# Fitting a nanobody to a thioesterase domain-containing protein

How does a binder grip a surface where greasy rings, exposed backbone and charged side chains lie close together? The rings need nonpolar cover, while any polar group that loses its water needs a new partner. A nanobody (VHH) faces this problem on a thioesterase domain-containing protein from unclassified Betaproteobacteria. All structures here are computed, so every effect on binding is a prediction and not a measurement.

Target sequence: MQLKPLPGAQEFSWPIRVYYQHTDAGGMVFHGKYLDFMEAARAEMLQSLGFDLGEMMRRDRVIFVVHTLQITYHKPALLNDLLAVTARTVEVRRARLVMEQQVRRDEEILVSAGLTLACLQGETRQPIAVPRALATKLQEQT

Starting nanobody: DVQLVESGGGLVQPGGSLRLSCAASESNFSIYSMAWYRQGPGEQRELVAVIPSRGETLYADSVKGRFTISRDNAKNMVYLLMSNLRPEDTAVYYCNRLGLGPWGQGTQVTVSS

A model of the two together, with the target as the first chain:
Amino acid sequence: MQLKPLPGAQEFSWPIRVYYQHTDAGGMVFHGKYLDFMEAARAEMLQSLGFDLGEMMRRDRVIFVVHTLQITYHKPALLNDLLAVTARTVEVRRARLVMEQQVRRDEEILVSAGLTLACLQGETRQPIAVPRALATKLQEQT
Amino acid sequence: DVQLVESGGGLVQPGGSLRLSCAASESNFSIYSMAWYRQGPGEQRELVAVIPSRGETLYADSVKGRFTISRDNAKNMVYLLMSNLRPEDTAVYYCNRLGLGPWGQGTQVTVSS
């Protein structure tokens, strides 16, 4: 799946500097490290909407887990790059979030991903509804 | 949503300094990560500096060592101190919550010899 860049003005984007520990011997970011970058961006997006993942787990007994992921590695990120890691909500379902994320260097798309998160009750791991306040905020972003 | 008003721009000679200000309307400002962006004529908006709600500040390579981002949570303000300005720093400067919410009108900075 190849994703186009999102329209400009209201796209959440988290900056990440590539350090040596992110790279392999060739100076390129490990393919799995992009998943860490994308998770960080999702966490920061929720924080910026007023929702702390730690509080959600502790107080609301809600967790999010990656249910599906499709990822395309177009070009490598390199040591010292300043990356923009985007996060956009495509759809809010009762117990799922559909999201698209990109890793960019300037305007160049390096990695693109489509993913579905499952909203689970933390103890039973059964699907539960996305908290209403969060669902409302995410739907405003679609 | 949070409303943001940029100010402090102006015309300055190369090597000069300016301090930009960003006033936020919301009282719970301290929980937000904030950033400055700029957009030159015919260019796309680019990141300049980030001041996270927690963690270290981060700068674009083109401004590192010359610009300093700071915040005053008690006053709901974010600042960008720009030093040793160059003609390529000419742009409209914007503050924003990392791309969330509406963009303001920005403040024009013009560096002209």
């Amino acid at each position: 799946m190849q994703l186009k860049p999102l329209p400009g003005a209201q796209e959440f984007s988290w900056p990440i500097r590539v350090y040596y520990q992110h790279t392999d011997a060739g100076g390129m970011v490990f393919h799995g490290k992009y998943l860490d970058f994308m998770e960080a961006a999702r966490a920061e997006m929720l924080q910026s909407l007023g929702f702390d993942l730690g509080e959600m787990m502790r107080r609301d007994r809600v967790i999010f887990v990656v249910h599906t992921l499709q990822i395309t590695y177009h070009k490598p990120a390199l040591l010292n790059d300043l990356l923009a890691v985007t996060a956009r909500t495509v759809e809010v379902r009762r117990a799922r979030l559909v999201m698209e994320q990109q890793v960019r260097r300037d305007e160049e798309i390096l990695v693109s991903a489509g993913l579905t998160l499952a909203c689970l009750q933390g103890e039973t791991r059964q699907p539960i509804a996305v908290p209403r306040a969060l669902a409302t905020k995410l739907q405003e972003q679609t | 949503d949070v409303q943001l008003v940029e100010s402090g721009g102006g015309l300055v000679q190369p090597g000069g300094s300016l301090r930009l200000s960003c006033a936020a309307s919301e009282s719970n400002f301290s929980i937000y990560s904030m950033a400055w962006y700029r957009q030159g004529p015919g260019e796309q908006r680019e990141l300049v500096a980030v001041i996270p709600s927690r963690g270290e500040t981060l700068y674009a390579d083109s401004v590192k060592g010359r610009f300093t981002i700071s915040r005053d949570n008690a006053k709901n303000m974010v600042y960008l101190l720009m030093s040793n300005l160059r003609p390529e720093d000419t742009a409209v400067y914007y503050c924003n919550r990392l791309g969330l919410g509406p963009w303001g009108q920005g403040t024009q900075v013009t560096v002209s010899s």

Numbering runs sequentially along each chain and follows no antibody scheme. Mutations are always in the nanobody, and each variant is compared with the parent sequence, meaning the best design so far.

## S53R

S53, in CDR2, has no steady contact with the target. What happens when it becomes a long, positively charged arginine?

The variant ranks better and becomes the parent sequence. R53 forms a salt bridge with the target's E44 and rests against Q47 on the same helix. Arginine probably helps by reaching an acidic partner that is too distant for serine.

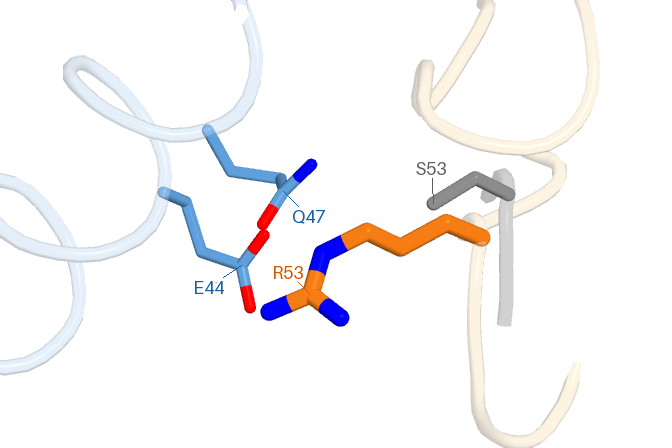
S53R is shown with the old side chain in gray, the new one in orange and target residues E44 and Q47 in blue. In every panel, a dashed line is a polar contact in that particular model; the description keeps to bonds found in a majority of the models.

## L58I/R97D

L58 in CDR2 lies against the target's P15, and R97 in CDR3 hydrogen-bonds to the target backbone at S48. What comes of reshaping the first and reversing the charge of the second?

This pair ranks far worse and is dropped. The nanobody cannot be placed reliably, so there are no new contacts to read. Aspartate cannot donate arginine's hydrogen bond, which may matter, but either mutation could be responsible.

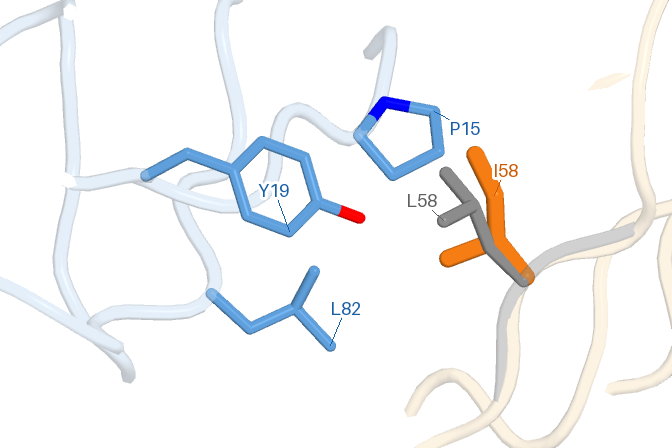
L58I is laid onto the earlier design's pose beside target residues P15, Y19 and L82.

## R53S/L98S

R53 touches the target's E44 and Q47. L98, in CDR3, nestles against the target's F12 and W14 and pairs backbone to backbone with S13. How does serine fare at both positions?

It ranks far worse, with no dependable binding arrangement, and the parent sequence stays. Because R53S merely restores the starting residue, the lost fit points to L98S. Serine is probably too small and polar to cover the aromatic rings.

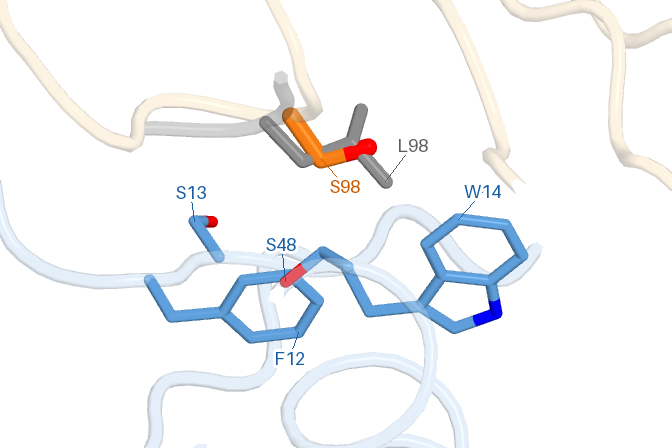
L98S appears with target residues F12, S13, W14 and S48.

## S33P/L100R

S33 in CDR1 touches the target's W14, while L100 in CDR3 sits among the target's F12, S48 and L49. What do proline and arginine do in their places?

The variant ranks far worse and is set aside, its position on the target uncertain. Proline may distort CDR1, or arginine may bring a charge into mostly nonpolar surroundings. The two effects cannot be separated here.

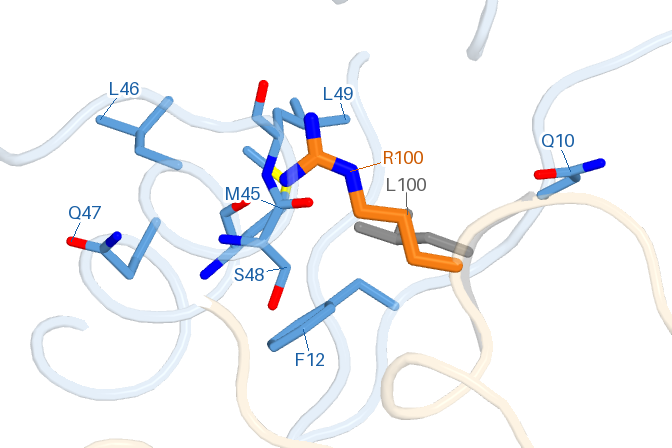
L100R is overlaid on the earlier design's pose with target residues Q10, F12, M45, L46, Q47, S48 and L49.

## P52R/G101R

P52 in CDR2 only grazes the target's W14, and the backbone of G101 in CDR3 hydrogen-bonds to the target's Q10. What if both become arginine?

The result ranks better, and both mutations enter the parent sequence. R52 lies against W14 and hydrogen-bonds to the target backbone at P15. R101 bonds to the backbone of the target's last residues, E140, Q141 and T142. It also leans on Q141 and bonds to it through its own backbone, while the nanobody's L100 gains contact with Q141. The broader interface probably explains the gain, though neither mutation can be credited alone.

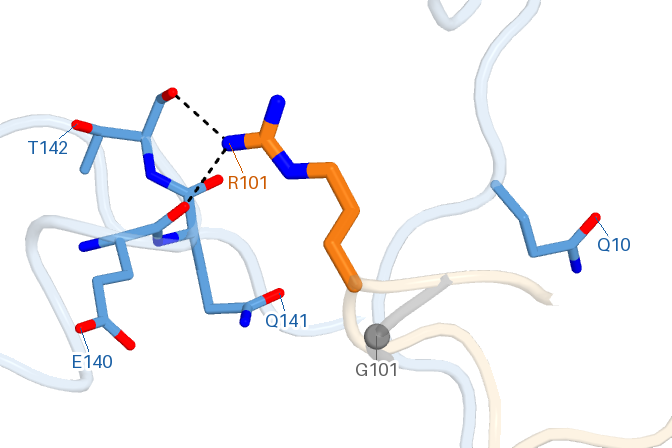
G101R is drawn with target residues Q10, E140, Q141 and T142.

## R97E/L98W

R97 bonds to the target backbone at S48, and L98 meets the target's F12, S13 and W14. How do an acid and a large aromatic ring serve in these neighboring positions?

They rank far worse and are not kept. No trustworthy complex emerges. Glutamate removes a hydrogen-bond donor and reverses the charge, while tryptophan may be too bulky, and either could upset CDR3.

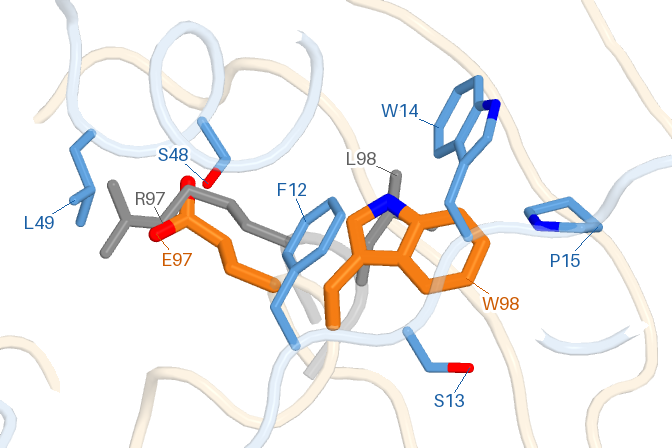
R97E and L98W are shown with target residues F12, S13, W14, P15, S48 and L49.

## Y32F

Y32 in CDR1 rests against the target's S48. Does it matter if the ring loses its hydroxyl?

The ranking is about the same, so the parent sequence keeps tyrosine. F32 touches S48 too, which suggests that the ring supplies this contact and the hydroxyl adds little.

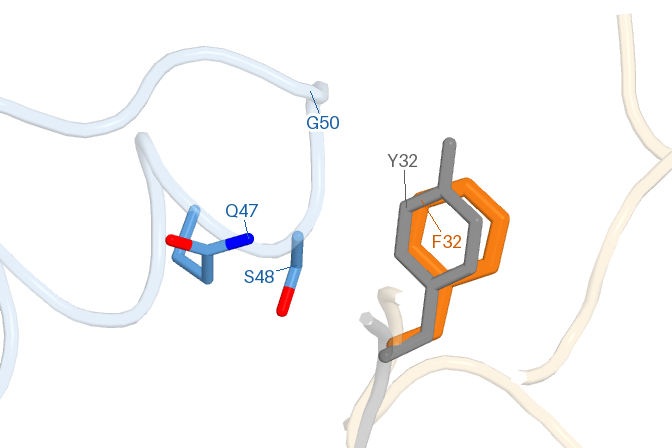
Y32F appears beside target residues Q47, S48 and G50.

## L98K

L98 covers the target's F12 and W14 while its backbone pairs with S13. What follows from lysine, a hydrocarbon chain with a charged tip?

This mutation alone ranks far worse, and leucine stays. The modeled nanobody finds no convincing position. A likely reason is that lysine's charge would have to shed water beside the rings without an acidic partner to compensate.

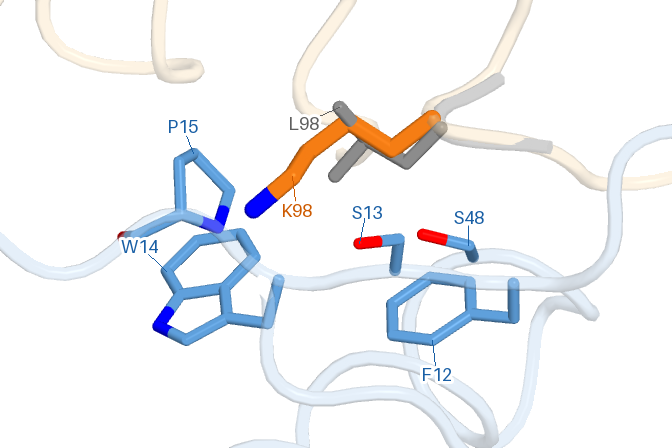
L98K is laid onto the earlier design's pose with target residues F12, S13, W14, P15 and S48.

## R101L

R101 hydrogen-bonds to the target backbone from E140 to T142 and lies against Q141. What changes with leucine, whose side chain cannot form hydrogen bonds?

The variant ranks about level with the parent sequence, which retains arginine. L101 loses the side-chain bonds but still touches Q141 and bonds to it through its backbone. Arginine's extra bonds therefore seem to add little, perhaps because water competes well at a chain end.

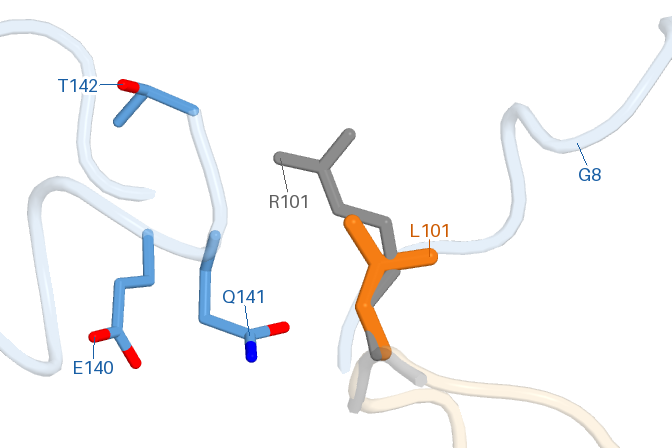
R101L is shown with target residues G8, E140, Q141 and T142.

## R97S

R97 reaches the target backbone at S48. How does a short, neutral serine compare when nothing else changes?

Serine ranks far worse and is discarded. With no reliable complex to inspect, the reason is an inference: serine probably cannot span the distance, and it also lacks arginine's charge and bulk.

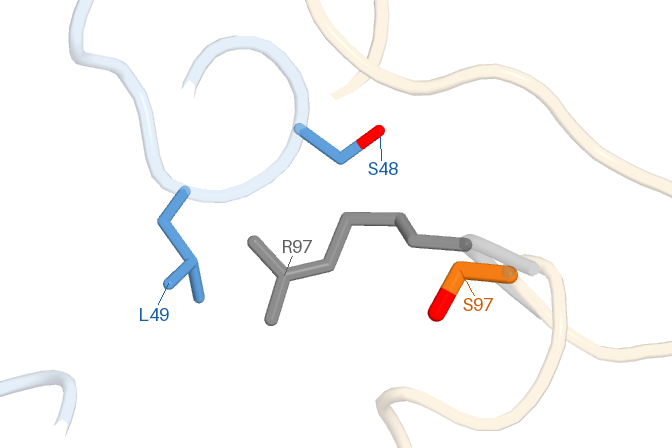
R97S is drawn beside target residues S48 and L49.

## R97Q

Glutamine is also neutral, but longer than serine. What happens when it takes over from R97 opposite the target's S48 backbone?

It too ranks far worse, so R97 remains. Q97 does make the hydrogen bond, but the nanobody shifts. Its Q44, G99 and P102 gain contacts with the target's E107, E11 and Q10, respectively, and its D1 no longer sits near the like-charged E140. However, R53 loses its salt bridge to the target's E44, and R101 its bond to E140. Arginine at 97 apparently helps set the whole orientation, which that hydrogen bond alone does not secure.

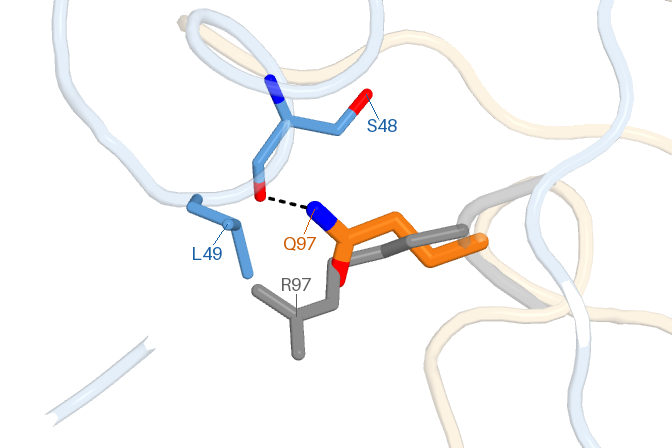
R97Q appears with target residues S48 and L49.

## R53T/R101Y

R53 meets the target's E44 and Q47, and R101 holds the target's tail from E140 to T142. What is the effect of threonine at the first position and tyrosine at the second?

Together they rank far worse, leaving the placement unresolved and the parent sequence unchanged. Threonine cannot form the salt bridge, and tyrosine may fit the tail poorly. Since the starting design docks without that bridge, its loss may not be the whole explanation.

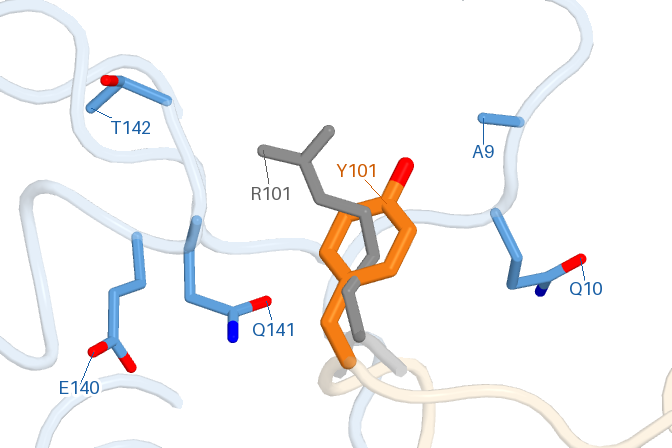
R101Y is overlaid on the earlier design's pose with target residues A9, Q10, E140, Q141 and T142.

## L98F

L98 sits against the target's F12 and W14, with a backbone bond to S13. How does phenylalanine's flat, nonpolar ring compare?

Phenylalanine ranks better and joins the parent sequence. F98 keeps all these contacts and also reaches the target's P15, although the nanobody's V50 loses touch with that proline. The ring probably covers the aromatic patch more fully without burying a polar group.

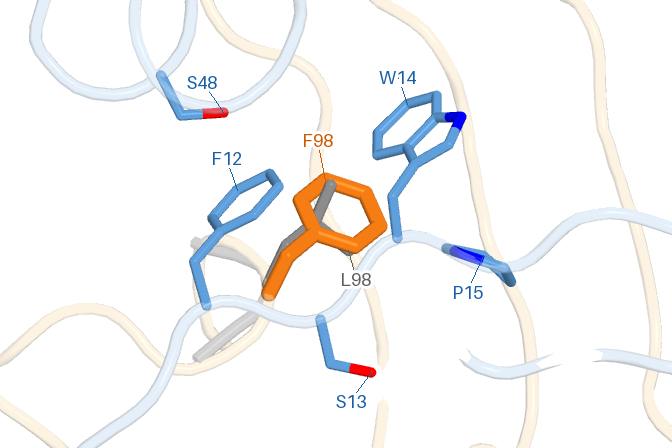
L98F is shown among target residues F12, S13, W14, P15 and S48.

## L58Y

In the current parent sequence, L58 lies against the target's L82. What does the larger tyrosine do here?

The variant ranks far worse and is not carried forward. Y58 still touches L82, but the nanobody moves, and the backbone of its Y59 loses a hydrogen bond to the target's R17. The added bulk may push this stretch of CDR2 out of place.

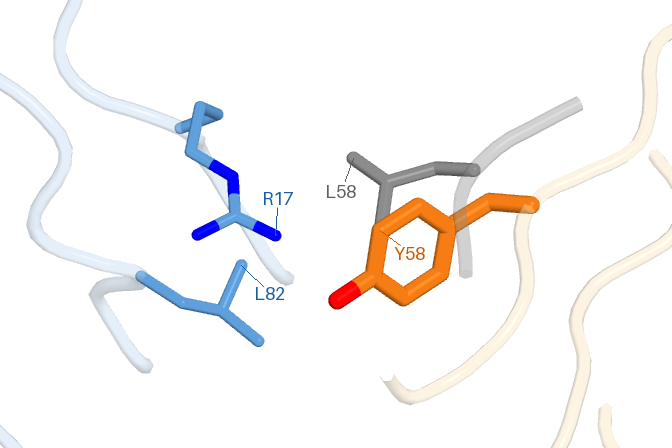
L58Y appears with target residues R17 and L82.

## R53K/F98Y

R53 engages the target's E44 and Q47, while F98 lies along the target strand from F12 to P15. Lysine keeps the charge, and tyrosine keeps the ring. How does the pair rank?

It ranks far worse, with no credible docked arrangement, so R53 and F98 stay. Tyrosine's hydroxyl may be buried without a partner, or lysine may lack arginine's reach and bonding geometry. This variant cannot distinguish the two.

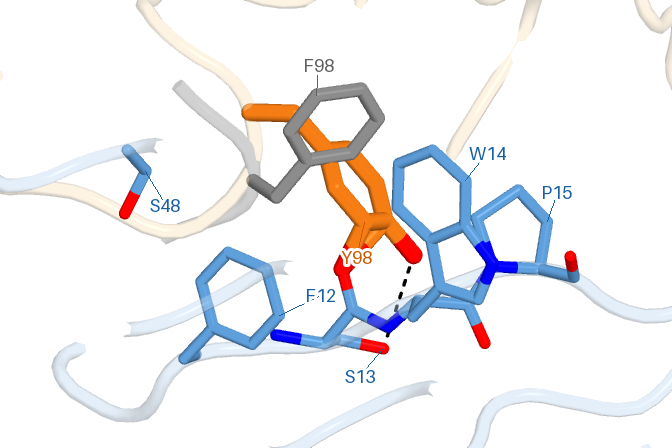
F98Y is drawn with target residues F12, S13, W14, P15 and S48.

## R101P

R101 contacts the target's tail with its side chain and bonds to Q141 through its backbone. What happens with proline, whose side chain closes onto that backbone?

Proline ranks far worse and is rejected, with no clear position for the nanobody. Since leucine is tolerated, losing arginine's side chain is an unlikely cause. More plausibly, proline constrains the loop or removes a needed backbone NH.

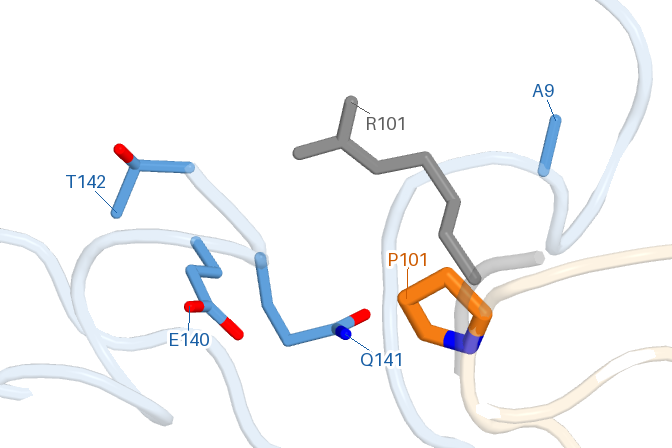
R101P is laid onto the earlier design's pose beside target residues A9, E140, Q141 and T142.

## P52R/S53R/L98F/G101R

The best design overall carries these four mutations. It ranks far better than the start, and its interface is predicted with confidence.

Final nanobody: DVQLVESGGGLVQPGGSLRLSCAASESNFSIYSMAWYRQGPGEQRELVAVIRRRGETLYADSVKGRFTISRDNAKNMVYLLMSNLRPEDTAVYYCNRFGLRPWGQGTQVTVSS

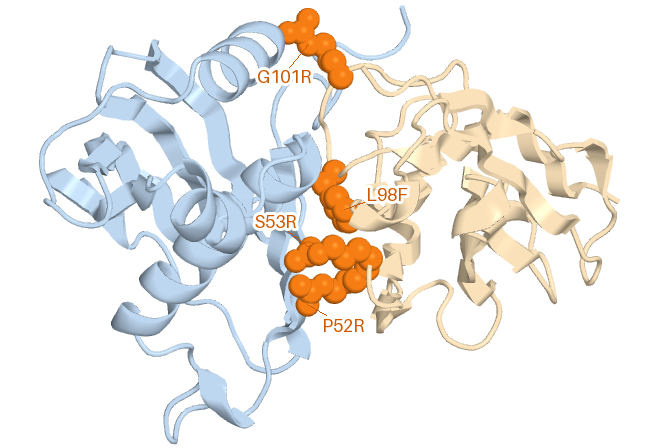
The whole final complex shows the target in pale blue and the nanobody in pale orange, with side chains that differ from the start as orange spheres.

So what does this target want from a binder? In CDR3, the predictions favor nonpolar cover: phenylalanine at 98 over the target's F12, W14 and P15, with its backbone paired to S13. The nanobody's L100 extends that cover toward the target's L49 and Q141. Arginine is favored at 97, facing the target's S48 backbone, while 101 accepts arginine or leucine, both of which keep a backbone bond to Q141.

In CDR2, the predictions favor long, positive side chains. R52 and R53 both form salt bridges with the target's E44 in the final model, and R52 also lies against W14. Leucine suits position 58, beside the bonds that the nanobody's Y59 and D61 make to the target's R17. In CDR1, tyrosine and phenylalanine serve about equally at 32.

The predictions disfavor small polar or charged side chains at 98, replacement of R97, tyrosine at 58 and proline at 101. Tryptophan or tyrosine at 98 and arginine at 100 also warrant caution, though each ranks far worse in a pair that leaves its own effect unknown.